# Fitting a minibinder to the loops of an HMA domain

How does a small protein grip a surface with no obvious deep pocket among its contact residues? The target, an HMA domain-containing protein from Paracholeplasma, offers a loop of glycine, isoleucine, histidine and cysteine, a second loop with an isoleucine beside a lysine, and a neighbouring helix. Greasy, charged and backbone groups lie close together, and an 86-residue minibinder must accommodate them with side chains projecting from its strands.

Target sequence: MFLSIYRIKGIHCGSCISRIEKKALSLGAYKASFDIKEMILKVYYEEVIDNQLFVEEVKSMNYQIDFLASYDEDEIT

Starting binder: SFEVAEKEPNWISLFQPLDGLNVMAFFEKDSEGFIAEVLAQDKNGNSKSMEFPYYGKNLDDFSDAELARIARREYDRHMAYLRANQ

The two are predicted to dock like this:
Amino acid sequence: MFLSIYRIKGIHCGSCISRIEKKALSLGAYKASFDIKEMILKVYYEEVIDNQLFVEEVKSMNYQIDFLASYDEDEIT
Amino acid sequence: SFEVAEKEPNWISLFQPLDGLNVMAFFEKDSEGFIAEVLAQDKNGNSKSMEFPYYGKNLDDFSDAELARIARREYDRHMAYLRANQ
């Protein structure tokens, strides 16, 4: 199980947030959540998603997106 | 009070924590004036929003302080609506 964290700038409406979350889910994430205090998107996935395509699609919506970190949550065994 | 989070020629967002929620107010120009949207998010990431149109108004005519006062007023209206419908 993996978690990727992104910072997003240029969010100008609540529906913008939903669209970004839905895009992550459509590419294979099982959960996506957005923290408006820090403007951070957390994307959870079991299988590698097309991260390049996700970033490109977010940029095509006129947002700035920066990858911050990725974690492998399955290493606790 | 609400403080500017991001500011662009056609939109501005203001942020304040209020009543245990993280609250963002978005102001964005459209063809008829501008739209104010108040989004309140709880600690679990659940959010609700309400839009308030401002027909015939130019967003450029409002200072950050005026927008902060509008944001608080619209937040109070949003919360009153939620209480009345629960």

Every structure and binding effect described here comes from computation, not measurement. Each mutant carries one swap and is compared with the baseline, the best design up to that point.

## Around the target's histidine and cysteine

The first mutant, E32K, reverses a charge in a binder loop and is predicted to be tolerated, with no clear change. Neither glutamate nor lysine touches the target steadily, which probably explains the indifference. The baseline stays as it is.

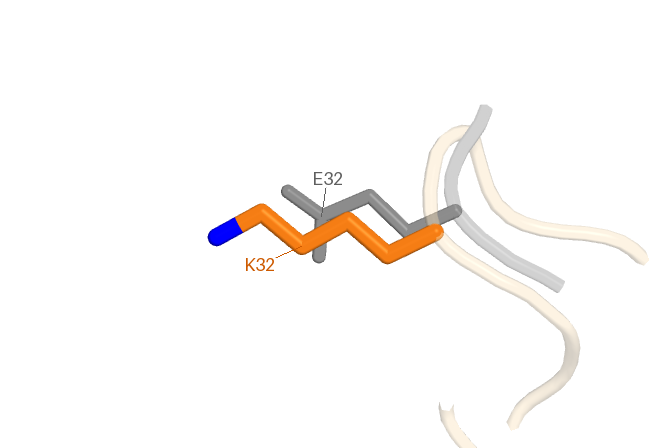
Binder swap E32K, with the old side chain gray and the new one orange; target residues, blue in the close-ups, are too distant to appear here. Throughout, dashed lines are the polar contacts of just the one model drawn; a bond that most other predictions lack is treated as absent in the text.

On the binder's fourth strand, E37T is predicted to be damaging. The glutamate rests against target C13 and hydrogen-bonds to the backbone of G14, at the start of the helix. Threonine only grazes G14, so this shorter, uncharged side chain seems a poor substitute.

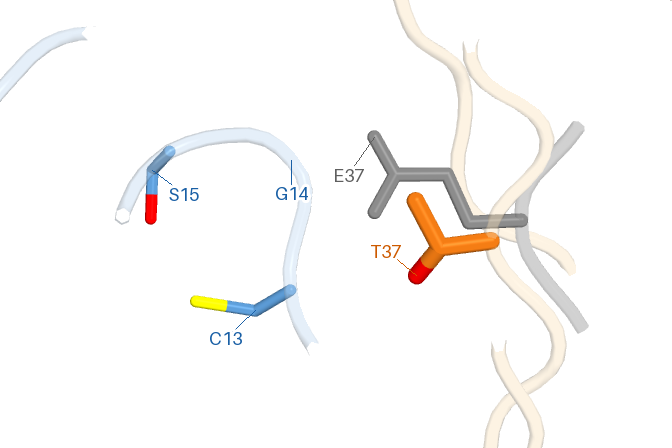
Binder swap E37T beside target C13, G14 and S15.

The predictions mark F26L, on the third strand, as damaging. The phenylalanine ring lies across target I11, H12 and C13, whereas leucine keeps H12 and C13 but misses I11. Binder E6 also loses its packing on target K9, and binder W11 its packing on I11. A broad ring may help seat this whole stretch of the target.

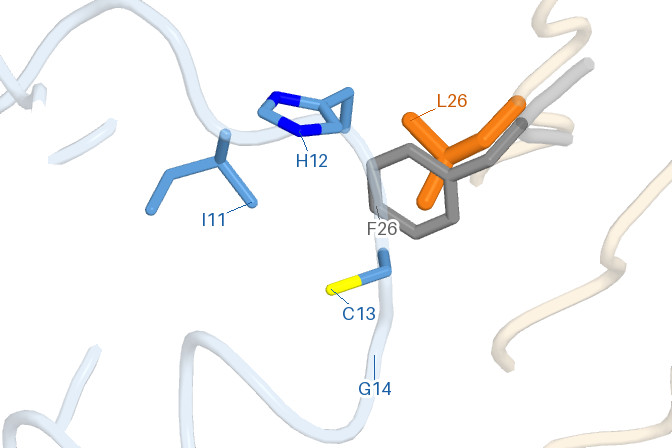
Binder swap F26L with target I11, H12, C13 and G14.

## Across the two target loops

N22K, also on the third strand, is predicted to be damaging. The asparagine sits against target I36 and K37, but the lysine mutant cannot be placed on the target with confidence. A positive charge beside K37 could be repulsive, although there is no reliable structure in which to check this.

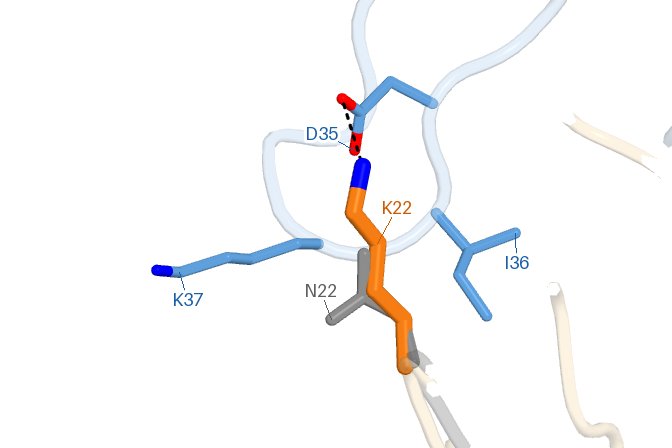
Binder swap N22K near target D35, I36 and K37.

For F15V, on the second strand, the computed effect is damaging. Phenylalanine covers target I36 and K37, while valine hardly reaches I36. Binder M24 picks up target M39, but N22 lets go of K37 and L39 of I36. Shrinking this side chain appears to loosen the surrounding patch.

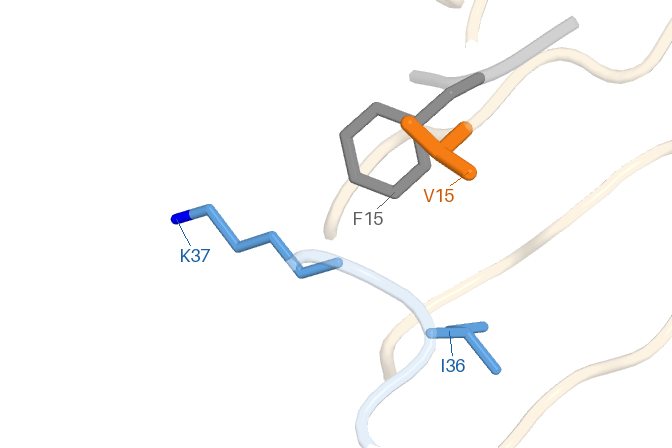
Binder swap F15V opposite target I36 and K37.

Back on the fourth strand, E37Q is predicted to be damaging. Glutamine preserves the packing on target C13 and the hydrogen bond to G14, and the only loss is elsewhere, between binder W11 and target I11. The local contacts therefore do not explain the result. Threonine and glutamine both remove a negative charge, which may matter because the exposed backbone NH groups at the start of a helix often favor a carboxylate.

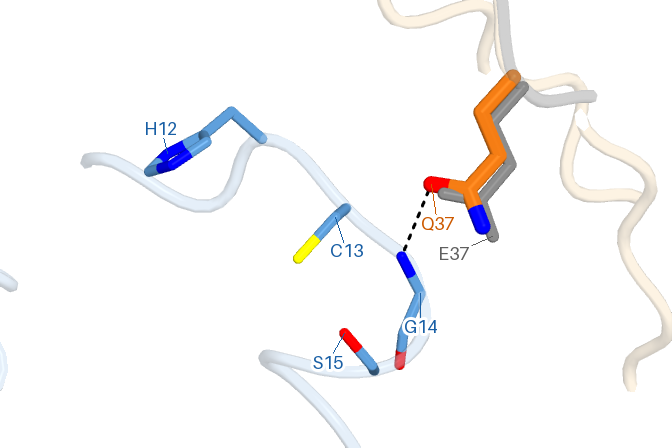
Binder swap E37Q with target H12, C13, G14 and S15.

The F15M mutant is computed to be damaging. Methionine reaches target K37 but gives up the contact that phenylalanine makes with I36. Taken with valine, this suggests that a hydrophobic side chain is not enough here: it needs the breadth to cover both residues.

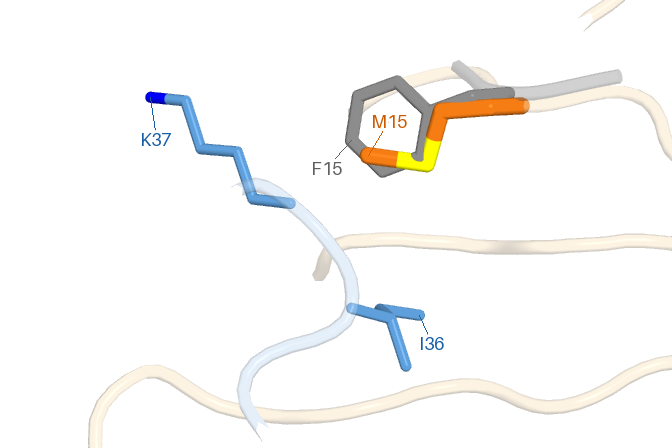
Binder swap F15M facing target I36 and K37.

M24E, on the third strand, is predicted to be damaging. Methionine lies against target I36, and with glutamate the modelling finds no trustworthy arrangement of the complex. One plausible reason is the cost of stripping water from a charge to press it against hydrocarbon.

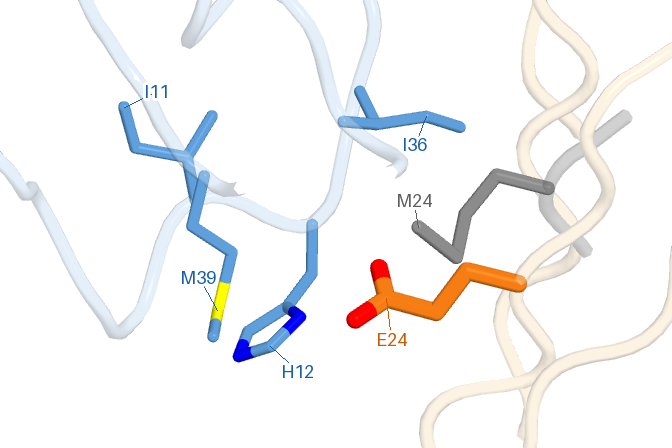
Binder swap M24E among target I11, H12, I36 and M39.

On the first strand, the prediction for E6P is damaging. The glutamate packs against target K9 and hydrogen-bonds to the backbone of G10. Proline holds no lasting contact, and binder W11 slips off target I11. Proline also lacks a backbone NH and fits poorly in most strands, so local distortion may add to the loss.

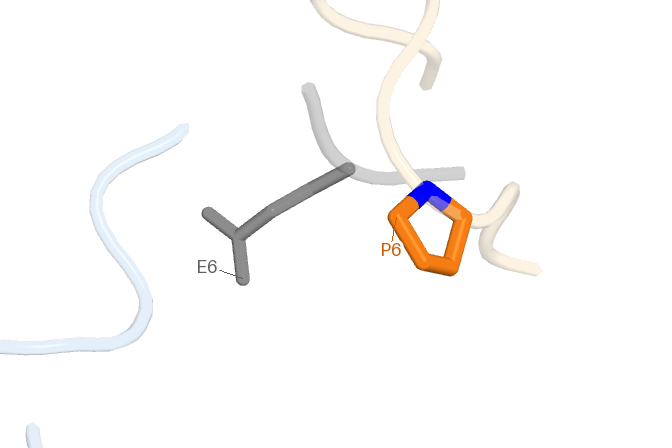
Binder swap E6P, with the old binder overlaid on the new pose and no target residue near enough to draw.

## The binder's third and fourth strands

A40L, on the fourth strand, is predicted to be advantageous. Neither alanine nor leucine makes steady contact with the target, so the interface offers no direct explanation. Neighbouring side chains in a strand point to opposite faces, and leucine may firm up the binder behind its own L39 and Q41, which do meet the target. The new baseline carries A40L.

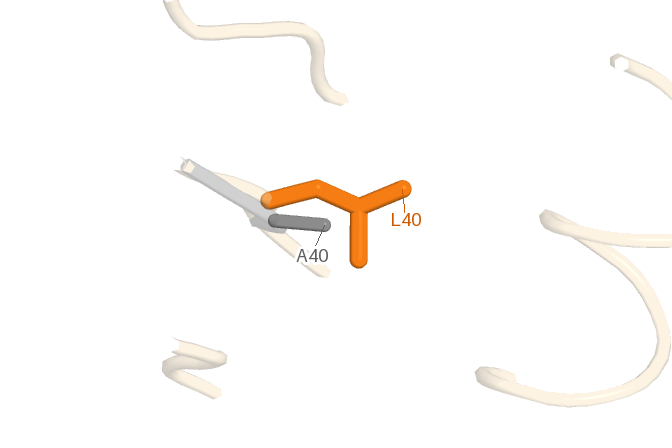
Binder swap A40L, with no target residue within drawing range.

One position along, Q41M is computed to be damaging. Glutamine packs on target I36 and hydrogen-bonds to the backbone of F34 and I36. Methionine keeps the packing but has no amide, and the hydrogen bonding disappears. Similar length apparently cannot replace a polar tip.

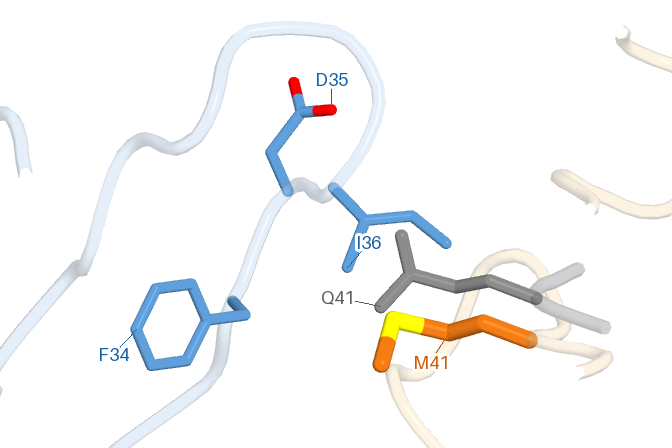
Binder swap Q41M beside target F34, D35 and I36.

The third-strand swap E28Q is predicted to be tolerated, performing about as well as the baseline. Glutamate both packs against and hydrogen-bonds to target H12, while glutamine only packs. That hydrogen bond seems to contribute little, a reminder that a visible interaction need not be an important one. The baseline keeps E28.

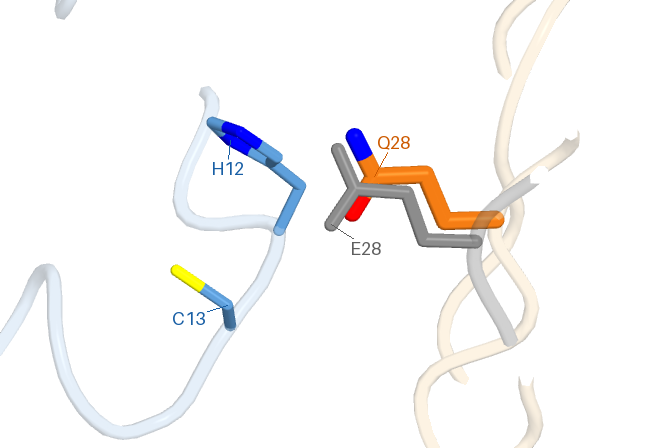
Binder swap E28Q next to target H12 and C13.

## The target's loops and helix

For A5R, on the first strand, the prediction is advantageous. Alanine has no steady partner, but arginine extends to the target and hydrogen-bonds to the backbone of I36 and K37. Its guanidinium group is well suited to exposed carbonyl oxygens, and this added anchor probably accounts for the gain. A5R joins A40L in the baseline.

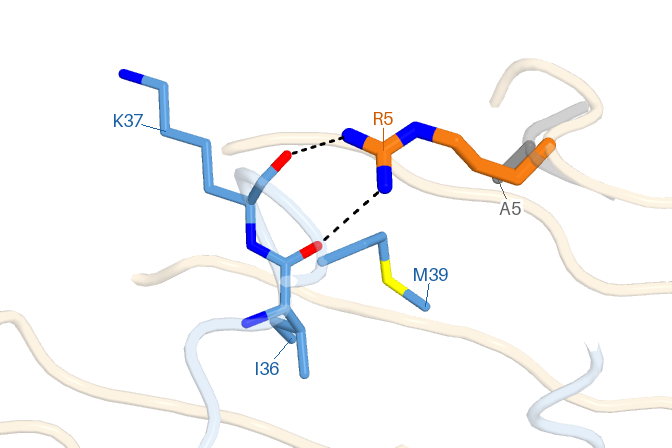
Binder swap A5R with target I36, K37 and M39.

F26H, on the third strand, is predicted to be severely damaging. Histidine packs on target H12 and forms a hydrogen bond with it, but abandons I11 and C13. Binder M24 gains contact with H12 and binder E37 with C13, yet E6 loses its hold on target K9 and G10, and W11 no longer covers G10. As with leucine, a smaller side chain seems to unsettle the whole loop, and the new hydrogen bond does not compensate.

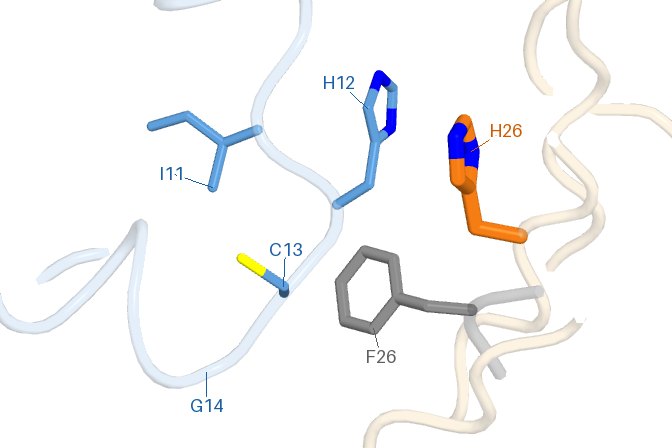
Binder swap F26H against target I11, H12, C13 and G14.

On the fifth strand, S47R is computed to be advantageous. Serine makes no lasting contact, whereas arginine reaches the target helix, lying along I17 and forming a salt bridge with E21. Binder E37 also picks up packing on target C13 relative to the baseline. Arginine's hydrocarbon stem and charged tip plausibly suit this pairing of a greasy residue with an acidic one. S47R is carried forward with A5R and A40L.

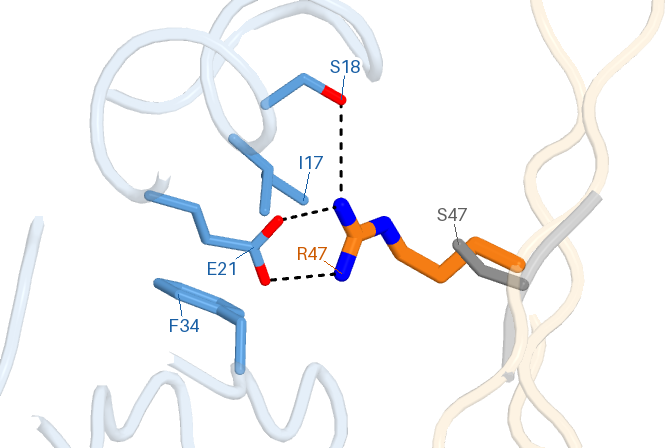
Binder swap S47R with target I17, S18, E21 and F34.

## The target backbone near I36 and G10

The fourth-strand swap Q41L is predicted to be severely damaging. Leucine still touches target I36 but, like methionine, cannot reproduce glutamine's hydrogen bonding to the backbone of F34 and I36. Both mutants suggest that covering these polar groups without giving them a partner is costly. They are judged against different baselines, so the larger penalty cannot be assigned to leucine's shape alone.

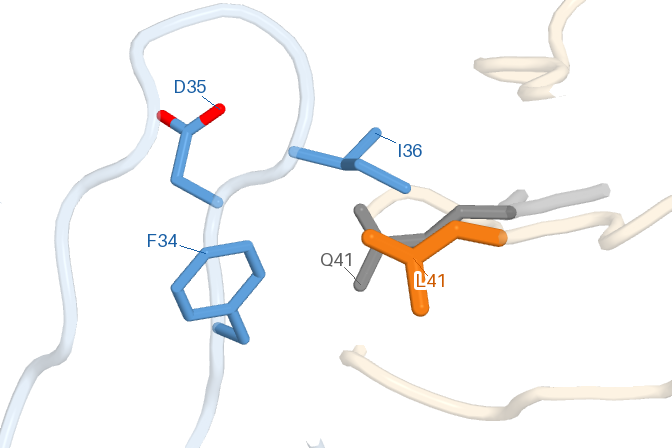
Binder swap Q41L near target F34, D35 and I36.

The predictions class E6Y, on the first strand, as damaging. Tyrosine maintains the packing on target K9 but loses the hydrogen bond to the G10 backbone. Simply occupying the space beside K9 appears insufficient.

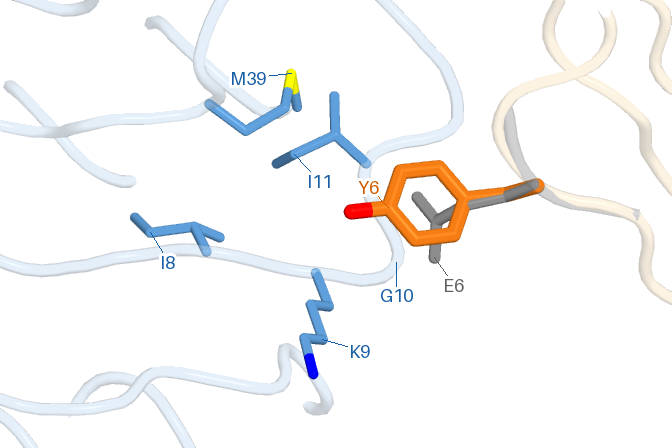
Binder swap E6Y with target I8, K9, G10, I11 and M39.

At the same position, E6K is predicted to be damaging. Lysine keeps neither the packing on target K9 nor the bond to G10, and its charge may be repelled by K9. Proline, tyrosine and lysine all forfeit the G10 hydrogen bond along with the negative charge, so either or both could underlie the preference for glutamate.

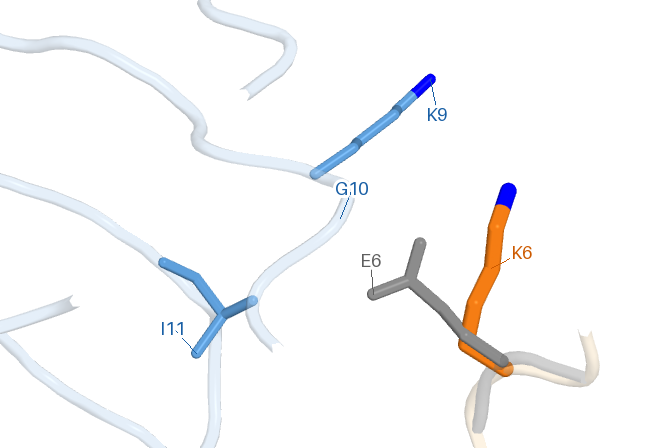
Binder swap E6K beside target K9, G10 and I11.

## The whole interface

The best design combines A5R, A40L and S47R. It is predicted to be far better than the starting binder, and its interface is modelled with confidence.

Final binder: SFEVREKEPNWISLFQPLDGLNVMAFFEKDSEGFIAEVLLQDKNGNRKSMEFPYYGKNLDDFSDAELARIARREYDRHMAYLRANQ

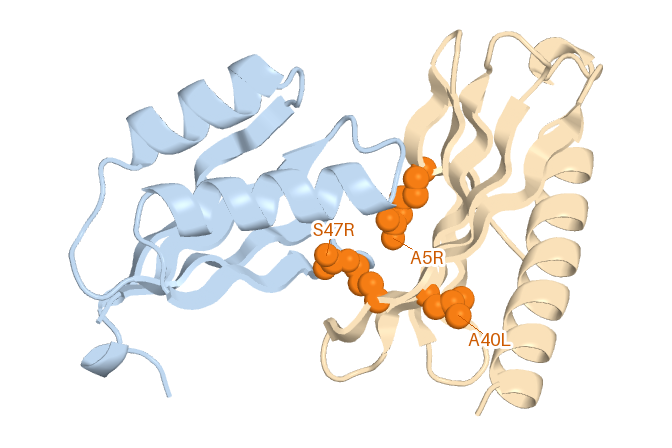
The final complex, with the target pale blue, the binder pale orange and the side chains that differ from the start as orange spheres.

The predictions favor broad nonpolar cover over both target loops. Binder F26 spans target I11, H12 and C13, assisted by W11, which is never swapped. Binder F15 spans target I36 and K37, with N22, M24 and L39 also gathered around I36. Smaller or narrower replacements for either phenylalanine are disfavored, as are lysine at binder position 22 and glutamate at 24.

Around this cover, the predictions favor polar side chains at the positions that meet the target's backbone: E6 at G10, E37 at G14, Q41 at F34 and I36, and R5 at I36 and K37. Avoid hydrophobic substitutes for Q41, and keep the glutamates at 6 and 37; at 37 even glutamine falls short. Binder positions 28 and 32 look more forgiving. Finally, the modelled interface benefits from leucine at binder position 40, probably indirectly, and from a long, positive side chain at 47 that can lie along target I17 and pair with E21.